Designing a helical minibinder against a Brachyspira TPR repeat-containing protein

The site on this TPR repeat-containing protein from Brachyspira poses a problem of mixed chemistry. Its largely helical surface sets aliphatic and aromatic side chains beside charged groups and amides. A binder has to cover the nonpolar parts while leaving the polar ones with partners or access to water.

Target sequence: MGLFEDAIKDYDRAIELDNNYFEAYCNRANAKYNLGLYKEALKDYKKALELDTTNNTVIENIKNIENKYGLK

Starting minibinder, 78 residues: RERRERYRRRAREIKEALKRIRPLVQEQQREVERLAAAAGSSSPSSPSLAAAIAGLALVAAENARLIRELAELRRLLA

Computed backbone of the complex, before any changes:
């Protein structure tokens, strides 16, 4: 069983319990990114940015995915 | 009353554990990205990229279990 997939299930449950949980969105995005699920990771990073609009780490992660993988 | 105090104690324990694991997840993610970038231009590696990804997966899974449990406790205490 994949550890990143297990992590995503746990982040899913955390977000179900608190849909404004910034750290859970960031970490789910990271796990999805490491699985190659770049579009799905980008959605989660963008949700995290909505919750903290000035977070430089999230902004950089979004930029990196969009530039490196040609997503937008 | 006593059940809520147990929940509060456990939530504090989880918050402290998250403080320790959060920088490790960040460090492992950066190491994976560094090794991946190096593999693209040349192949200096130690540990290998696969080992770094496995290490990251381990700390990410533990971080996720802690985050889920904290969310459960916060809902119970709300």
């Amino acid at each position: 069983m994949g550890l990143f997939e297990d992590a995503i299930k746990d982040y899913d449950r955390a977000i179900e319990l608190d849909n404004n949980y910034f750290e859970a969105y960031c970490n789910r995005a990271n796990a999805k990114y490491n699985l190659g699920l770049y579009k799905e990771a980008l959605k989660d990073y963008k949700k995290a940015l909505e919750l903290d609009t000035t977070n430089n780490t999230v902004i950089e992660n979004i930029k990196n995915i969009e530039n490196k993988y040609g997503l937008k | 009353r006593e059940r809520r105090e147990r929940y509060r104690r456990r939530a504090r324990e989880i918050k402290e554990a998250l403080k320790r694991i959060r920088p490790l997840v960040q460090e492992q993610q950066r190491e994976v990205e560094r090794l991946a970038a190096a593999a693209g231009s040349s192949s200096p590696s130690s540990p290998s990229l696969a080992a770094a990804i496995a290490g990251l997966a381990l700390v990410a899974a533990e971080n996720a279990r802690l985050i889920r449990e904290l969310a459960e406790l916060r809902r119970l205490l709300a």

All structures and binding outcomes described here are computational estimates, and none has been measured.

The starting binder lays its second helix across the target, from Leu3 and Phe4, past Tyr11, to Leu17 and Tyr21. Its first helix adds polar contacts with target Glu23 and Asn34. Each design edits the template, meaning the best design so far, and is judged against it.

Design 1. A57F puts an aromatic ring on the binder's second helix, where Ala57 rests against target Leu3 and Phe4. The design is predicted to bind much more weakly. No reliable bound arrangement emerges, so the new contacts are unknown, but the ring probably needs more room than this close approach allows. Ala57 stays.

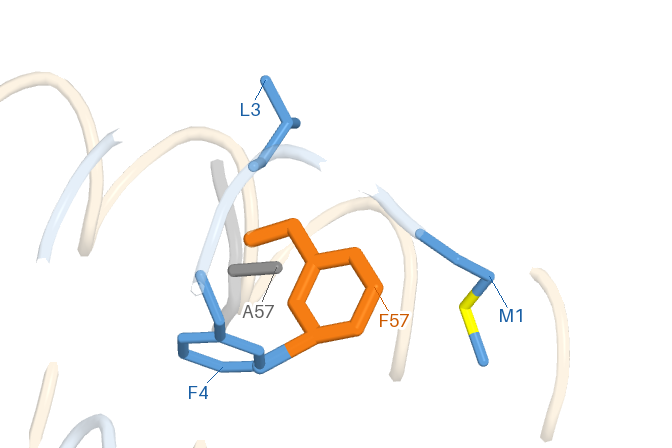
A57F is shown near target Met1, Leu3 and Phe4, with the old side chain gray, the new one orange and target residues blue. Dashes in these pictures mark polar contacts in a single prediction; a bond that most other predictions lack is treated as absent in the text.

Design 2. R74Y replaces an arginine late in the binder's second helix that only grazes target Tyr21. The edit is expected to reduce affinity sharply and is dropped. The complex cannot be modelled with confidence, and the arginine's marginal contact does not explain so large a loss.

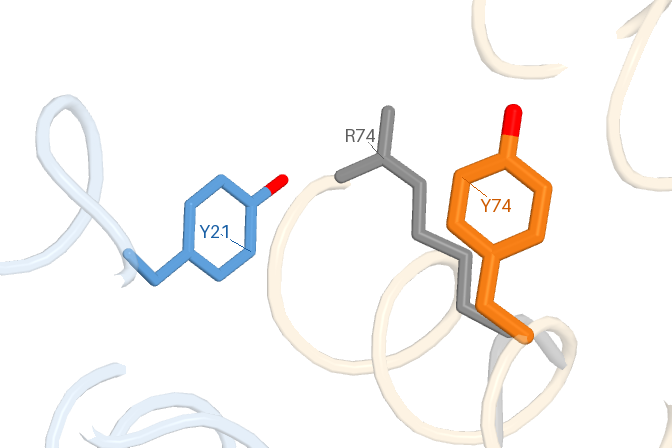
R74Y is laid onto the template's pose beside target Tyr21.

Design 3. A60M lengthens binder Ala60, a second-helix residue that touches target Phe4 and hydrogen-bonds through its backbone to target Tyr11. This design is predicted to bind more tightly and becomes the template. Met60 keeps both interactions and also reaches target Asn27, Asn30 and Ala31. Nearby, binder Gln29 and Asn63 gain hydrogen bonds to target Asn30 and Asn27, respectively. The long, flexible side chain likely fills space that alanine leaves empty.

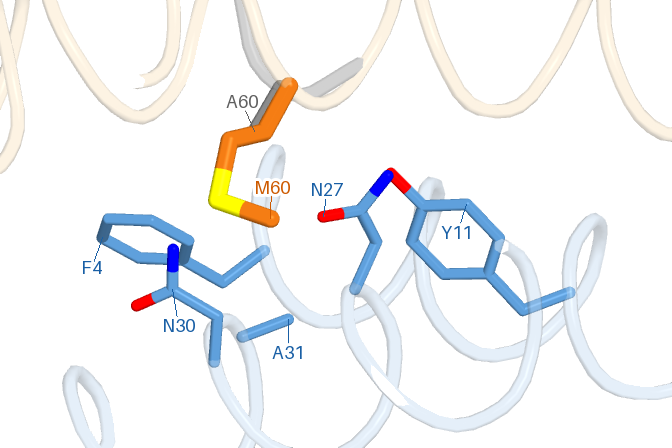
A60M is shown among target Phe4, Tyr11, Asn27, Asn30 and Ala31.

Design 4. I67Y places a phenol on the second helix, where binder Ile67 nestles among target Tyr11, Tyr21 and Glu23. The edit is predicted to be strongly deleterious, so Ile67 remains. Tyrosine keeps those neighbors and hydrogen-bonds to Glu23, but binder Ala71 loses contact with target Tyr21, and binder Gln29 loses its bond to target Asn30. The ring may shift the binder enough to outweigh the added hydrogen bond.

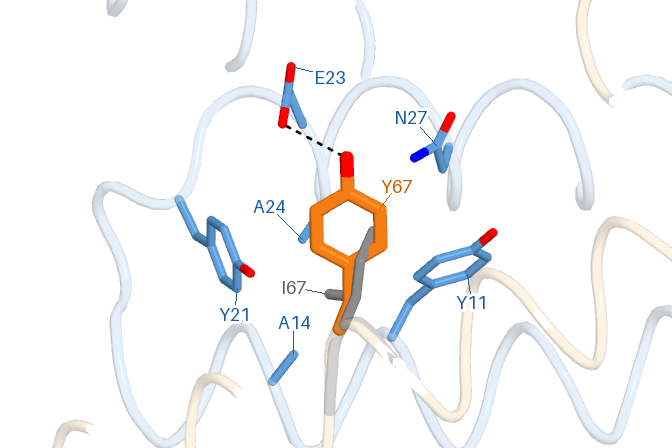
I67Y is shown with target residues including Tyr11, Tyr21 and Glu23.

Design 5. R68H changes binder Arg68, which extends from the second helix to lie against target Asp10 and Arg13, forming a salt bridge with the aspartate. Much weaker binding is predicted, and the template keeps arginine. The variant has no dependable placement on the target. Histidine is shorter and mostly uncharged at neutral pH, so loss of the salt bridge is a plausible cause.

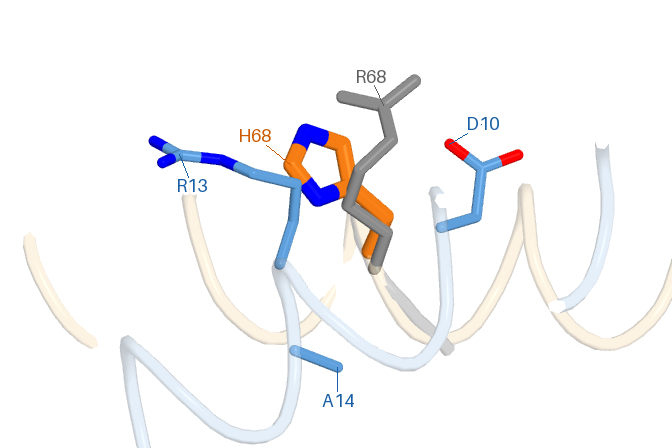
R68H is overlaid on the template's pose with target Asp10, Arg13 and Ala14.

Design 6. N63H swaps an amide for an imidazole on the second helix, where binder Asn63 hydrogen-bonds to target Tyr11 and Asn27. The edit is expected to enhance affinity and joins A60M in the template. His63 hydrogen-bonds to target Tyr11 and Glu23 while pressing against both and against Asn27. The bond from binder Gln29 to target Asn30 disappears, as does that from the Met60 backbone to Tyr11. A ring offering both polar atoms and a packing surface seems to more than repay these losses.

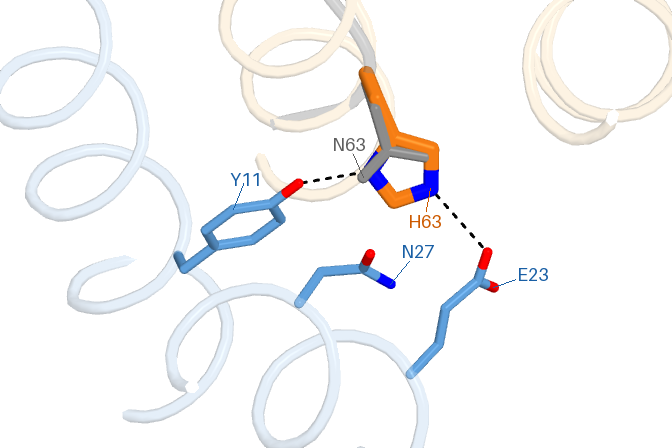
N63H is shown next to target Tyr11, Glu23 and Asn27.

Design 7. V25Q adds an amide to the binder's first helix, where Val25 just brushes target Asn27. The edit is predicted to be neutral and is not carried forward. Gln25 does hydrogen-bond to Asn27, but that bond may merely replace those both amides would make with water.

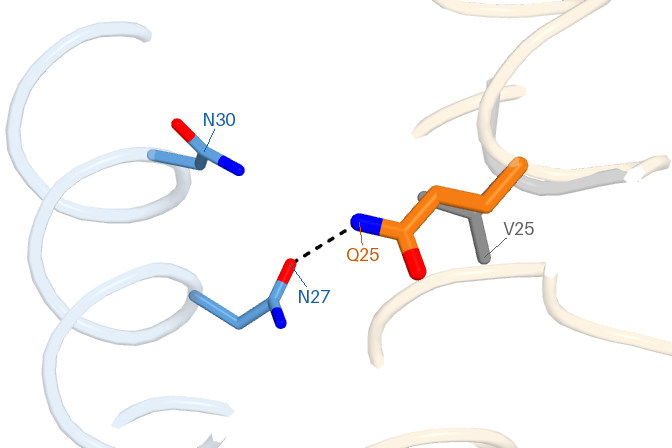
V25Q is shown near target Asn27 and Asn30.

Design 8. A64I enlarges binder Ala64, whose methyl group meets target Ala7 and Tyr11 midway along the second helix's contact face. The design is predicted to bind far more weakly, and alanine is retained. No trustworthy complex is obtained. A branched side chain probably holds the helix away from a surface it otherwise approaches closely.

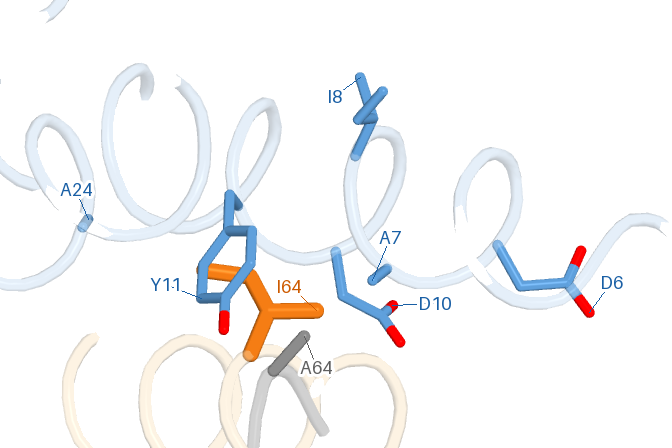
A64I is laid onto the template's pose among target residues including Ala7, Asp10 and Tyr11.

Design 9. R65Q removes the charge from binder Arg65, a second-helix residue in glancing contact with target Asp10. Affinity is expected to stay about the same, and the template is unchanged. Gln65 makes an equally faint contact. This position appears peripheral, with binder Arg68 supplying the salt bridge to Asp10.

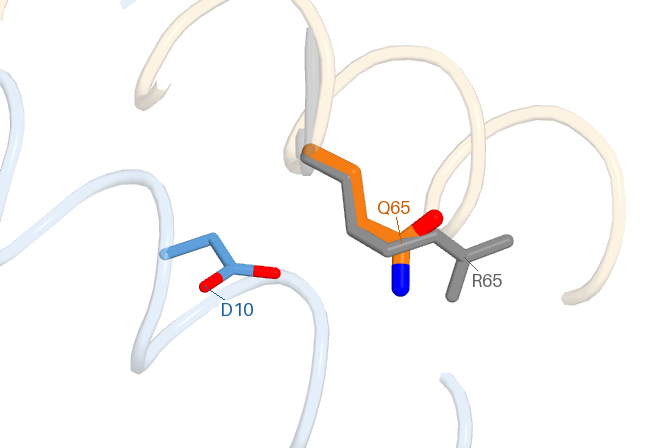
R65Q is shown beside target Asp10.

Design 10. I67V trims one carbon from binder Ile67, which contacts target Tyr11, Tyr21 and Glu23. The predicted effect is neutral, so isoleucine stays. Val67 no longer reaches Glu23 but still meets both tyrosines, suggesting that compact nonpolar packing against those rings is this position's main contribution.

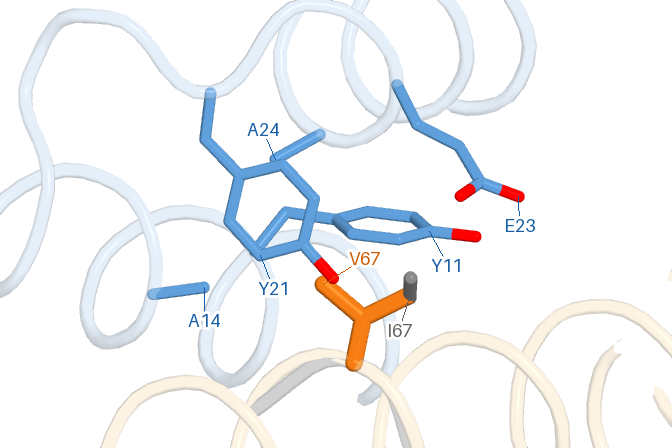
I67V is shown with target Tyr11, Ala14, Tyr21, Glu23 and Ala24.

Design 11. M60E introduces a carboxylate where binder Met60 spans target Phe4, Asn27, Asn30 and Ala31. The design is predicted to bind about as tightly as the template, which keeps methionine. Glu60 hydrogen-bonds to target Tyr11 and lies against it and Asn27. The polar interaction may make up for lost packing, so two long side chains of different chemistry can serve here.

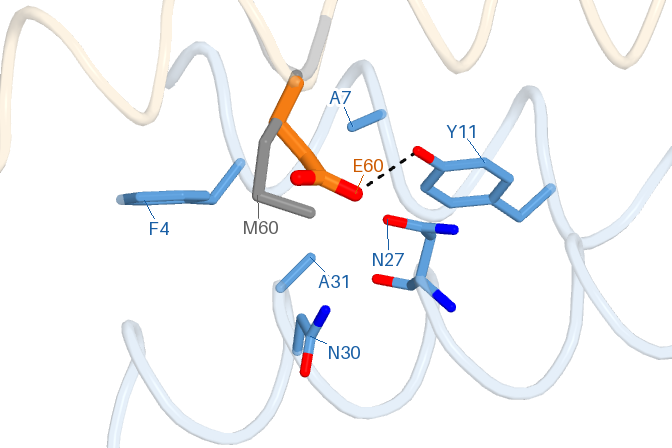
M60E is shown amid target residues including Phe4, Tyr11 and Asn27.

Design 12. L58Y substitutes an aromatic residue for binder Leu58, which leans on target Leu3 from the second helix. Little change in affinity is expected, and the edit is set aside. Tyr58 only skims Leu3, which suggests that this particular contact contributes little.

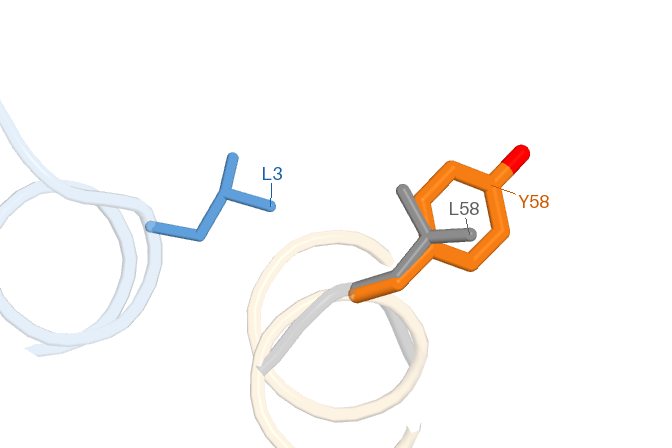
L58Y is shown next to target Leu3.

Design 13. A64V puts valine in place of binder Ala64, against target Ala7 and Tyr11. The edit is predicted to be highly deleterious and is discarded. As with isoleucine, the bound geometry is uncertain. Even this smaller branched residue may be too bulky, and both favor a helix less than alanine does.

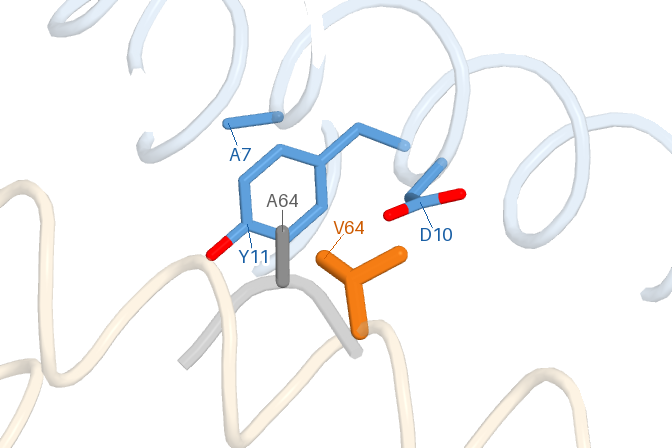
A64V is shown with target Ala7, Asp10 and Tyr11.

Design 14. H63V replaces binder His63, which hydrogen-bonds to target Tyr11 and Glu23 and also touches Asn27. This is expected to reduce affinity greatly, so histidine stays. The variant cannot be positioned reliably. Unlike asparagine and histidine, valine has no side-chain hydrogen-bonding atoms and probably leaves this polar patch without a partner.

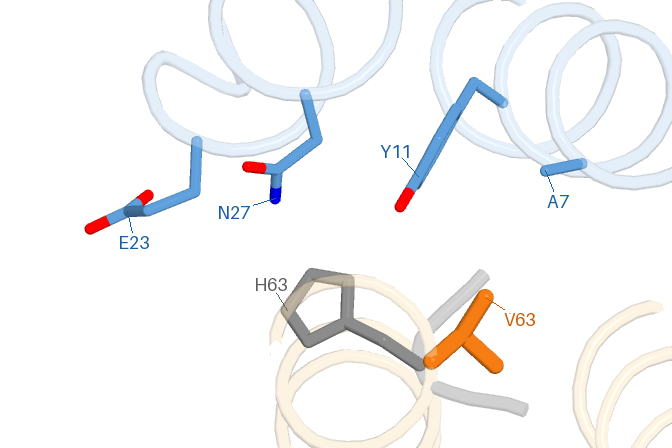
H63V is shown among target Ala7, Tyr11, Glu23 and Asn27.

Design 15. I53E places a charge early in the second helix, where binder Ile53 sits against target Phe4. Predicted binding is essentially unchanged, and the template keeps isoleucine. Glu53 hardly reaches Phe4. At this edge of the interface the packing seems dispensable, and the carboxylate can presumably stay hydrated.

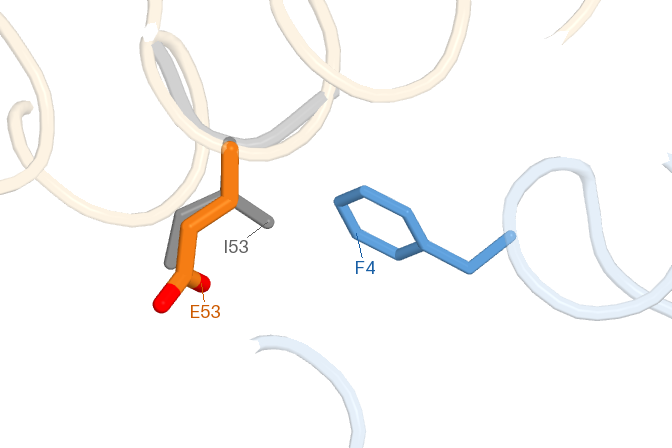
I53E is shown beside target Phe4.

Design 16. I67F sets a nonpolar ring where binder Ile67 meets target Tyr11, Tyr21 and Glu23. The design is predicted to bind much more weakly and is not kept. Phe67 retains those contacts and adds target Ala14 and Ala24. Binder Glu72 gains a salt bridge to target Arg13 and binder Arg74 a hydrogen bond to target Tyr21, while binder His63 loses its packing against target Asn27. These mostly added contacts do not explain the result, although the similar outcome with tyrosine suggests that a ring strains the fit.

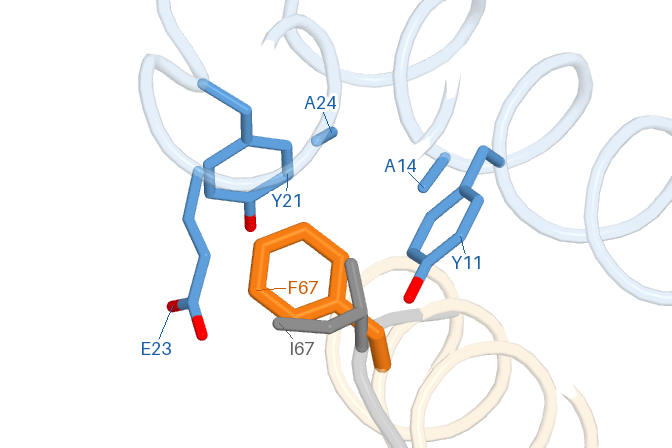
I67F is shown with target Tyr11, Ala14, Tyr21, Glu23 and Ala24.

The best design overall is Design 6, carrying A60M+N63H. It is predicted to bind more tightly than the starting binder, and its interface is modelled with confidence.

Final sequence: RERRERYRRRAREIKEALKRIRPLVQEQQREVERLAAAAGSSSPSSPSLAAAIAGLALVMAEHARLIRELAELRRLLA

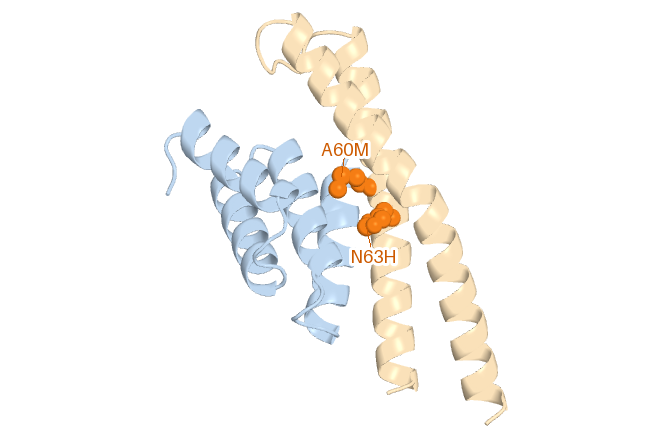
The final complex is shown with the target pale blue, the binder pale orange and the side chains of A60M+N63H as orange spheres.

For this target, the predictions favor an interface carried by the binder's second helix and centered on target Tyr11. Binder position 60 does best with a long side chain that reaches target Asn27, with methionine and glutamate performing alike. Position 63 favors hydrogen bonding, particularly histidine linking target Tyr11 and Glu23. Position 67 suits a compact aliphatic residue, isoleucine or valine, and position 68 suits arginine paired with target Asp10. Alanine is preferred at the close approaches of positions 57 and 64.

The predictions argue against phenylalanine at binder position 57, valine at 63, branched residues at 64, aromatic rings at 67 and histidine at 68. They also favor arginine over tyrosine at 74, for unclear reasons. Positions 25, 53, 58 and 65 each tolerate the one edit tried, without predicted gain. An extra contact or hydrogen bond alone is a poor guide to predicted affinity here, since the side chain apparently must also fit the space the target offers.